# Designing a minibinder against a YlxR domain-containing protein

The target is a YlxR domain-containing protein from Actinomycetes.

Target sequence: MSADGVDSTLVTRTCIGCRSRDAVTALVRLVAVPGETTTVVTPDPRRSMPGRGAHLHPDPRCLELARRRKAFGRALRLEGPLDLTPLDAVADRTMHQ

Starting binder: SREKIRRQIRIFERLLRAAQRERRGSDAARRKQTIAYFANLIENASWLAPPEDRAFLRGEMRELDRNAGLPADEFYRRVMEQIEELKRRFA

Backbone model:
Amino acid sequence: MSADGVDSTLVTRTCIGCRSRDAVTALVRLVAVPGETTTVVTPDPRRSMPGRGAHLHPDPRCLELARRRKAFGRALRLEGPLDLTPLDAVADRTMHQ
Amino acid sequence: SREKIRRQIRIFERLLRAAQRERRGSDAARRKQTIAYFANLIENASWLAPPEDRAFLRGEMRELDRNAGLPADEFYRRVMEQIEELKRRFA
């Protein structure tokens, strides 16, 4: 079956950086975790964390696009300052080569 | 990249300590959340780490899995001990 066929196990999502759709397995799920003073945005590579998720290509260009567009707050329905430090792991491409 | 890993450890340590102070929810829910946060820390650190540190991090993941069935107080103590080991490894 093709990637776009009737296979019910194939799920697609939109990358919040480049706005293209891709298989969910090609994207990194991002979730918000409430901190004491700021909300932390982190990759959720096991897709095990609760809450609303956003999806992003593990690509520095998509990360930068999402930053410029302030897409994290919109996609995750968050206001106020965000700690994006955990997303440094998404920009490091050694895991994906 | 060691500095990036150190920052990840500090952030997740604070999140784990804050989660443990939260009085709402069952112990089962808090345990599941703690496992998810710590496993997420290990995975994110693995994305940043060179190959020699990845083997260490895989060992930490196996230890988390082994400890998941411990009595609650011991489970949380062991998780905090693992965080201290991570801090030492990436100091």

All structures and changes in binding are computational predictions, and none has been checked by measurement.

## 1. Isoleucine 11 to arginine

Q: The starting binder, the first parent, has no reliably modelled position on the target. What does changing its isoleucine 11 to arginine, in helix 1, do?

A: Predicted affinity decreases, and the parent is kept. The charged mutant cannot be placed reliably either, so no contacts explain the result.

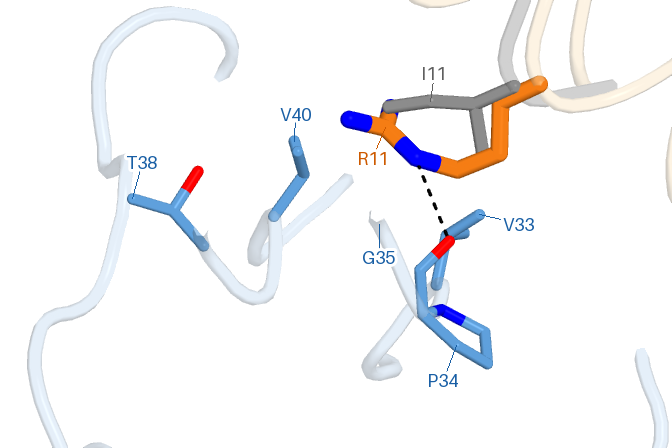
Isoleucine 11 (gray) to arginine (orange), with the parent overlaid on the mutant's pose and target Val33, Pro34, Gly35, Thr38 and Val40 in blue. Here and below, any dashes link polar atoms that lie close in one sampled model; the text follows the consensus of the predictions, so the two can differ.

## 2. Isoleucine 11 to methionine

Q: What about changing the same parent's isoleucine 11 to methionine, which is also nonpolar but longer and unbranched?

A: The mutant comes out behind in the prediction, so Ile11 stays. Its placement remains uncertain, though the result hints that nonpolar character alone is not enough here.

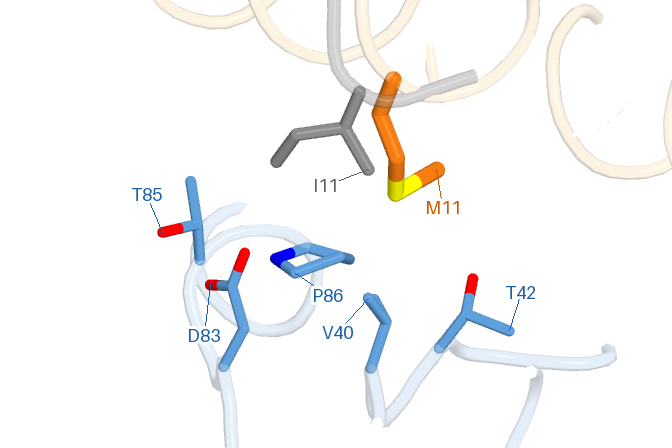
Isoleucine 11 to methionine, with target Val40, Thr42, Asp83, Thr85 and Pro86.

## 3. Glutamine 33 to methionine

Q: The parent's contacts are still undefined. How does changing its glutamine 33 to methionine, in helix 2, fare?

A: The predicted effect is positive, and this mutant becomes the parent. It has a credible modelled position, with Met33 resting against target Pro50. A nonpolar side chain probably suits the proline ring better than an amide does.

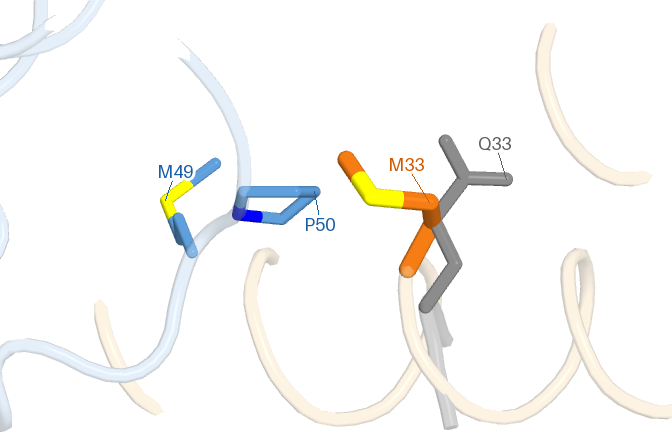
Glutamine 33 to methionine, with target Met49 and Pro50.

## 4. Methionine 33 to aspartate

Q: Binder Met33 lies against target Pro50. What follows from changing methionine 33 to aspartate?

A: Predicted affinity decreases, so Met33 is retained. The binder's placement becomes uncertain again. Like glutamine, the short, charged aspartate is presumably too polar for this surface.

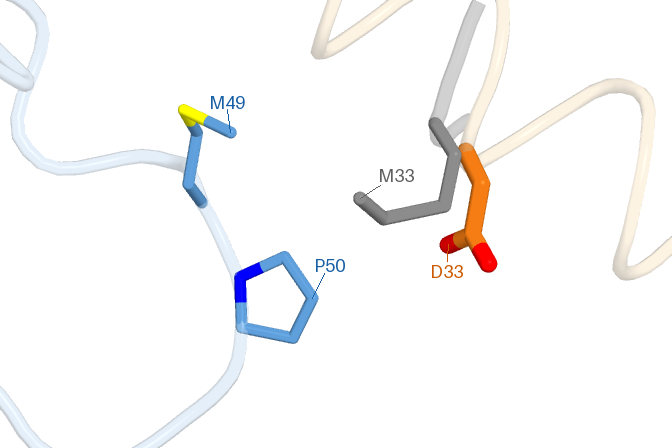
Methionine 33 to aspartate, with target Met49 and Pro50.

## 5. Glutamine 8 to asparagine

Q: In helix 1, binder Gln8 hydrogen-bonds to the backbone of target Thr85 and touches target Pro86. What is the effect of changing glutamine 8 to asparagine?

A: The predicted effect is negative, and Gln8 stays. The mutant has no dependable bound model. Asparagine has the same amide on a chain one carbon shorter, so it may not reach the target backbone.

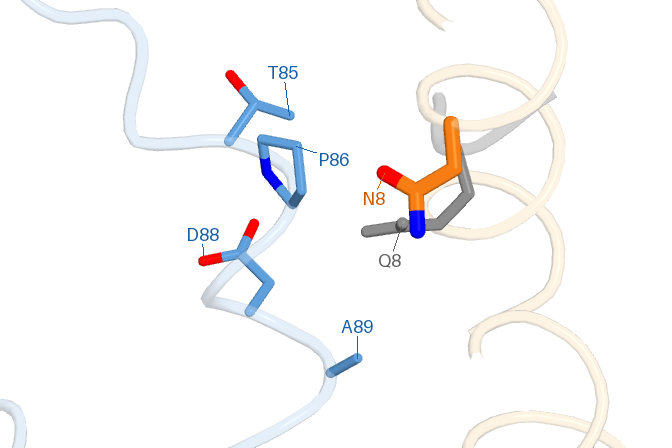
Glutamine 8 to asparagine, with target Thr85, Pro86, Asp88 and Ala89.

## 6. Tyrosine 37 to leucine

Q: Binder Tyr37, in helix 2, sits against target Val33 and Met49. How does tyrosine 37 to leucine compare?

A: It comes out ahead in the prediction and is carried forward. Leu37 keeps only the Val33 contact, and binder Asp65 loses its salt bridge to target Arg46. These losses do not explain the gain, though a smaller, wholly nonpolar side chain may fit the patch more easily.

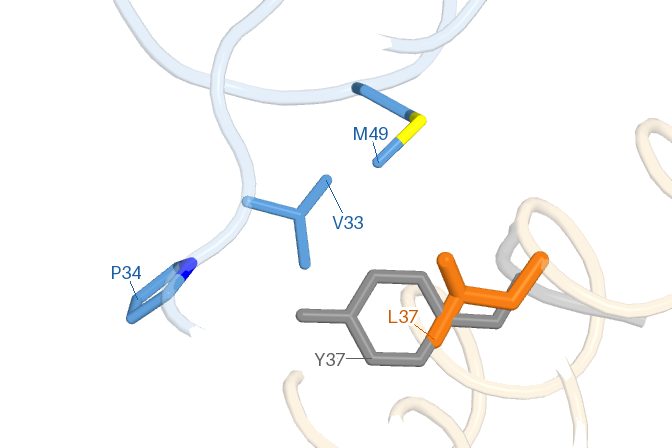
Tyrosine 37 to leucine, with target Val33, Pro34 and Met49.

## 7. Isoleucine 11 to tyrosine

Q: Binder Ile11 now nestles among target Val40, Asp83, Thr85 and Pro86. What happens on changing isoleucine 11 to tyrosine?

A: Predicted affinity decreases sharply, and the parent stands. The mutant cannot be positioned with confidence. Together with arginine and methionine, this suggests a site that prefers a compact, branched side chain.

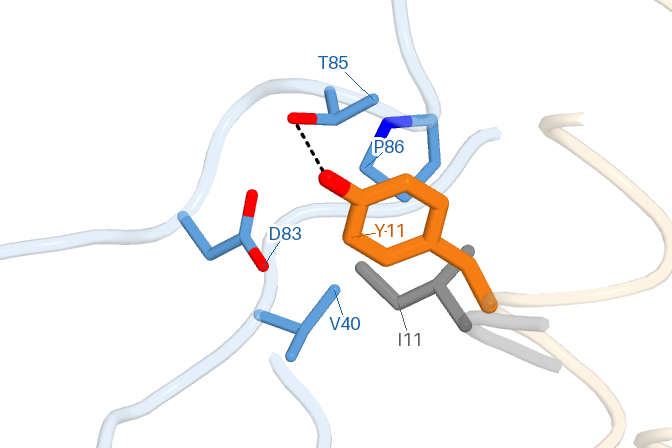
Isoleucine 11 to tyrosine, with target Val40, Asp83, Thr85 and Pro86.

## 8. Phenylalanine 12 to methionine

Q: Binder Phe12, in helix 1, leans on target Pro86. What does phenylalanine 12 to methionine do?

A: Predicted affinity is about the same, and Phe12 is kept. Met12 makes no consistent contact, and binder Ile11 loses target Val40. A new salt bridge from binder Arg14 to target Asp83 and a hydrogen bond from binder Asn40 to target Asp44 may compensate.

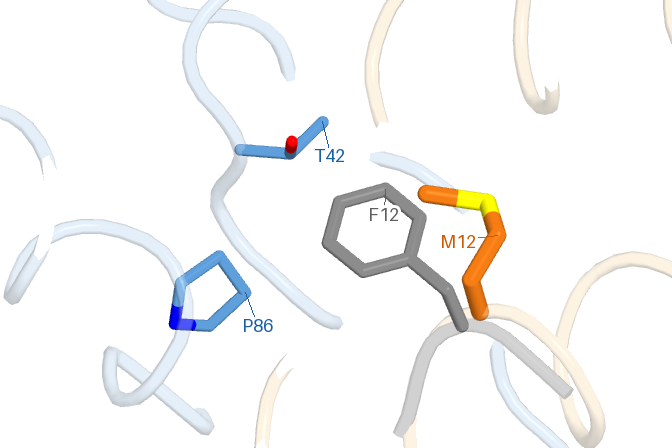
Phenylalanine 12 to methionine, with target Thr42 and Pro86.

## 9. Alanine 39 to threonine

Q: Binder Ala39, in helix 2, contacts target Arg46. How does alanine 39 to threonine fare?

A: The mutant comes out about level in the prediction and is not adopted. Thr39 only grazes Arg46, while binder Asn40 gains a hydrogen bond to target Thr42. The alanine contact probably contributes little.

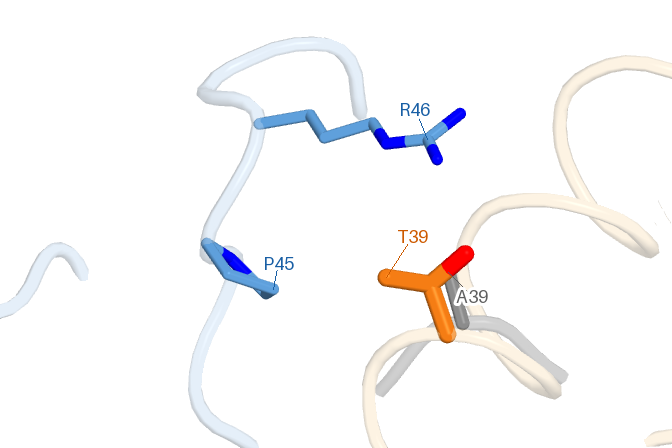
Alanine 39 to threonine, with target Pro45 and Arg46.

## 10. Lysine 32 to isoleucine

Q: Binder Lys32, in helix 2, just brushes target Ser48. What comes of changing lysine 32 to isoleucine?

A: The parent is kept, because the predicted effect is negative. Ile32 finds no lasting partner, and a salt bridge between binder Arg21 and target Glu36 disappears. The cost may be indirect, perhaps because isoleucine suits an exposed helical site less well.

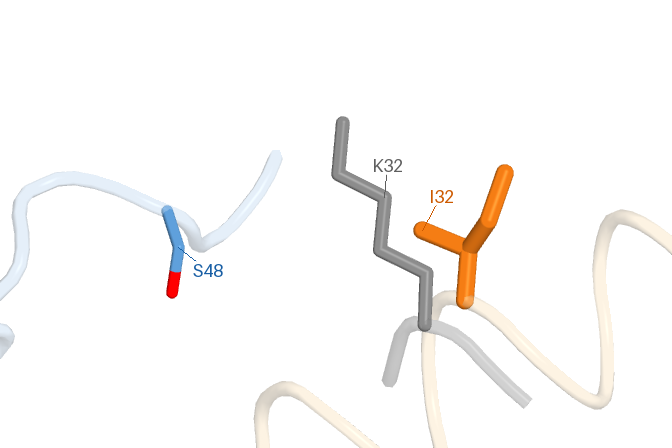
Lysine 32 to isoleucine, with target Ser48.

## 11. Tryptophan 47 to leucine

Q: Binder Trp47, in helix 2, lies against target Ala89 and Arg93. How does tryptophan 47 to leucine compare?

A: The predicted effect is roughly neutral, and Trp47 remains. Leu47 touches Arg93 but not Ala89, which suggests that the large ring is dispensable in this parent.

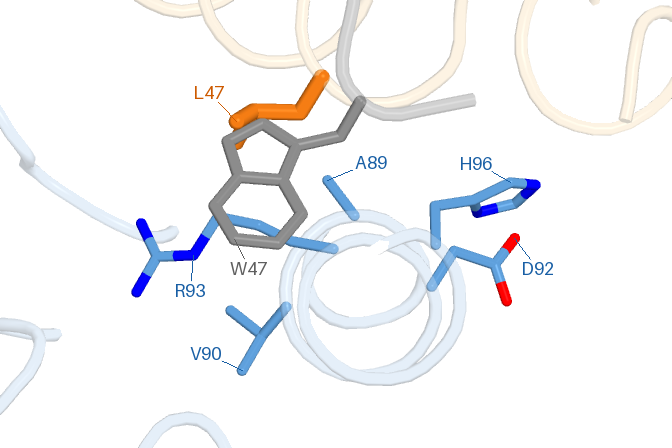
Tryptophan 47 to leucine, with target Ala89, Val90, Asp92, Arg93 and His96.

## 12. Methionine 61 to leucine

Q: Binder Met61, in helix 3, makes glancing contact with target Arg46. What does methionine 61 to leucine do?

A: Predicted affinity hardly moves, so the parent is unchanged. Leu61 meets Arg46 just as lightly, and both side chains are probably peripheral to the interface.

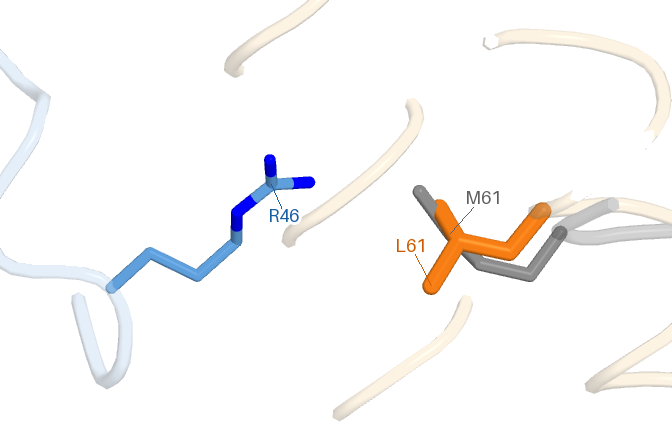
Methionine 61 to leucine, with target Arg46.

## 13. Asparagine 40 to isoleucine

Q: Binder Asn40, in helix 2, hydrogen-bonds to the backbone of target Pro43. What happens on changing asparagine 40 to isoleucine?

A: The mutant comes out far ahead in the prediction and becomes the parent. Ile40 presses against target Pro43 and Met49. Binder Glu43 gains a salt bridge to target Arg93, while binder Ala39 eases off target Arg46. Covering this nonpolar patch seems worth more than a hydrogen bond that water could also supply.

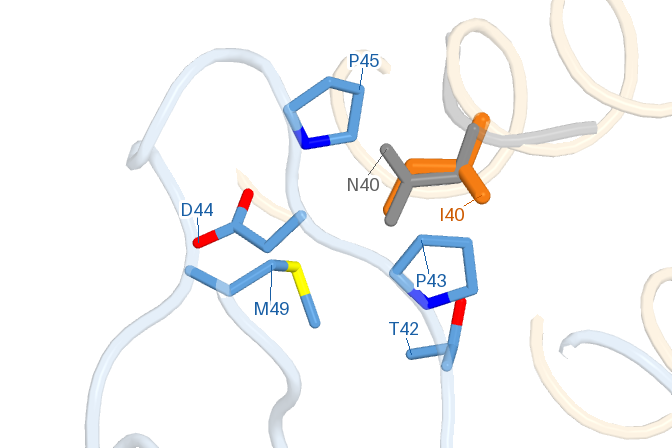
Asparagine 40 to isoleucine, with target Thr42, Pro43, Asp44, Pro45 and Met49.

## 14. Leucine 15 to alanine

Q: Binder Leu15, in helix 1, rests on Val33 and Val40 in the target's strands. What is the effect of leucine 15 to alanine?

A: The predicted effect is strongly negative, and Leu15 stays. Ala15 scarcely reaches target Val33 and Pro34, probably leaving a gap over the valines. Binder Arg7 picks up target Thr85, but binder Glu43 and Asn44 lose their polar links to target Arg93 and Pro86, respectively.

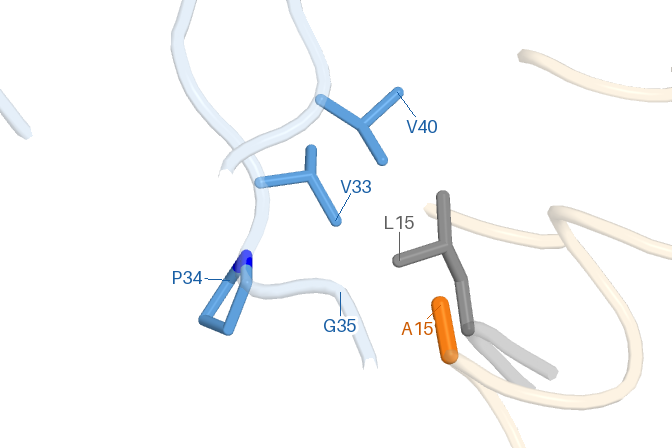
Leucine 15 to alanine, with target Val33, Pro34, Gly35 and Val40.

## 15. Alanine 39 to lysine

Q: Binder Ala39 now only skims target Arg46. How does alanine 39 to lysine fare?

A: Predicted affinity is essentially unchanged, and Ala39 is retained. Lys39 lies against Arg46, bringing two positive charges close. Binder Arg7 gains a salt bridge to target Asp88, while binder Glu43 loses target Pro45 and Arg93. These effects may cancel, and as with threonine, the position appears tolerant.

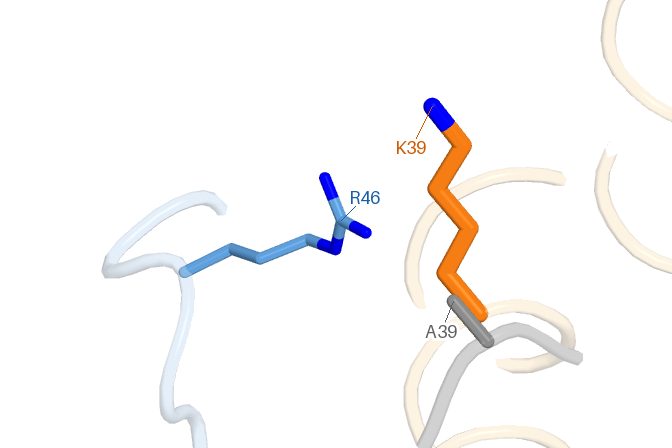
Alanine 39 to lysine, with target Arg46.

## 16. Isoleucine 11 to tyrosine

Q: Binder Ile11 still touches target Val40, Asp83, Thr85 and Pro86. What does isoleucine 11 to tyrosine do in a parent carrying Ile40?

A: It comes out far behind in the prediction and is dropped. Tyr11 keeps those neighbours and hydrogen-bonds to Asp83, and binder Ala39 and Trp47 gain contacts. However, binder Leu15, Met33 and Ile40 lose target Val33, Pro50 and Met49, respectively. The bulky ring may tilt the binder away from that nonpolar surface.

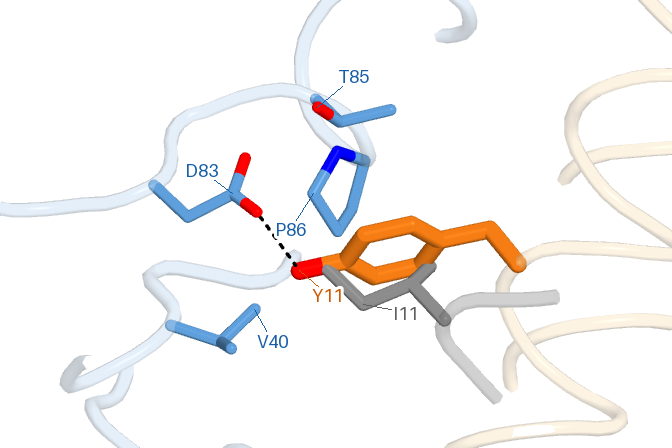
Isoleucine 11 to tyrosine, with target Val40, Asp83, Thr85 and Pro86.

## 17. Leucine 37 to isoleucine

Q: In this parent, binder Leu37 meets both Val33 and Met49 of the target. What follows from changing leucine 37 to isoleucine?

A: Predicted affinity decreases, so Leu37 is kept. Ile37 makes only faint contact with Val33, and binder Glu43 and Asn44 lose their polar links to target Arg93 and Pro86. Since leucine outranks both tyrosine and its own isomer, shape probably matters here as well as size.

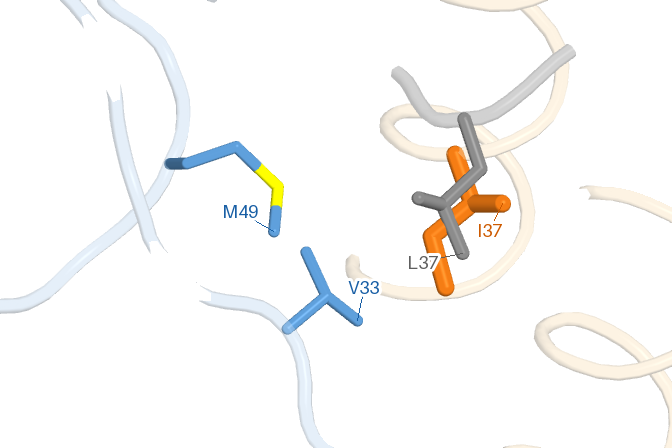
Leucine 37 to isoleucine, with target Val33 and Met49.

## 18. Asparagine 44 to leucine

Q: Binder Asn44, in helix 2, hydrogen-bonds to the backbone of target Pro86 and touches target Ala89. How does asparagine 44 to leucine compare?

A: Predicted affinity increases, and the substitution is kept. Leu44 fits among target Pro43, Pro86 and Ala89. Binder Ala39, Ile40 and Trp47 gain contact with target Arg46, Asp44 and Pro43, respectively. The added packing apparently outweighs losing the hydrogen bond, binder Ile11's contact with target Pro86 and binder Glu43's salt bridge to target Arg93.

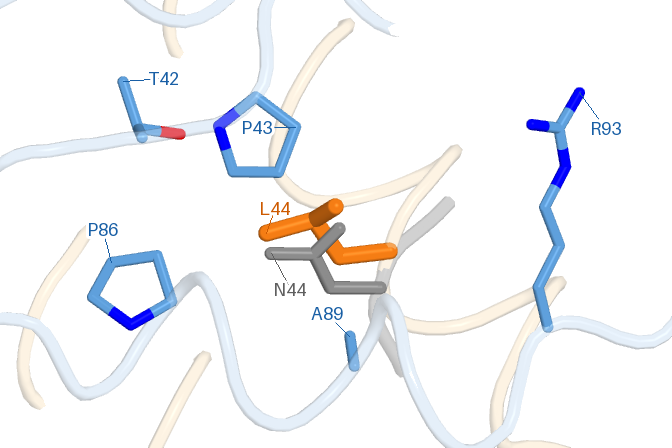
Asparagine 44 to leucine, with target Thr42, Pro43, Pro86, Ala89 and Arg93.

## What this target wants from a binder

The best design combines glutamine 33 to methionine, tyrosine 37 to leucine, asparagine 40 to isoleucine and asparagine 44 to leucine. It comes out far ahead of the start in the prediction, with a confidently modelled interface.

Final binder: SREKIRRQIRIFERLLRAAQRERRGSDAARRKMTIALFAILIELASWLAPPEDRAFLRGEMRELDRNAGLPADEFYRRVMEQIEELKRRFA

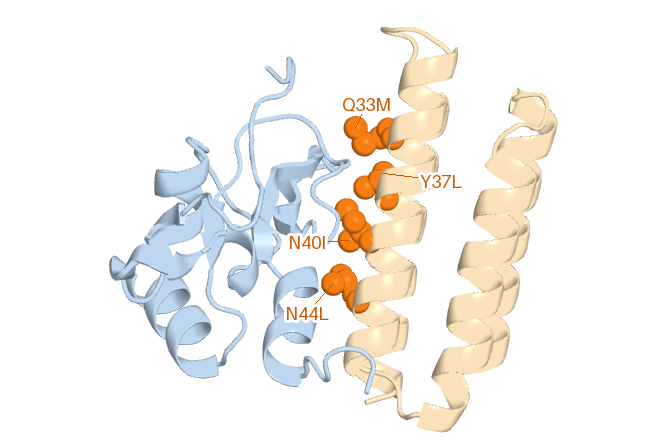
The final complex, with the target pale blue, the binder pale orange and the side chains that differ from the start as orange spheres.

The predictions favor a nonpolar stripe along binder helix 2. Met33, Leu37 and Ile40 together cover target Val33, Met49 and Pro50, and binder Leu44 extends the stripe to target Pro43, Pro86 and Ala89. At binder positions 40 and 44, aliphatic side chains are preferred even over an asparagine that hydrogen-bonds to the target backbone.

On binder helix 1, they favor a compact Ile11 against target Val40 and Thr85, a Leu15 large enough to cover target Val33 and Val40, and a Gln8 long enough to reach the backbone of target Thr85. Binder positions 12, 39, 47 and 61 tolerate the substitutions tried.

The predictions disfavor a binder with longer or bulkier side chains at 11, shorter ones at 8 or 15, polar ones at 33, isoleucine at 32, or tyrosine or isoleucine at 37.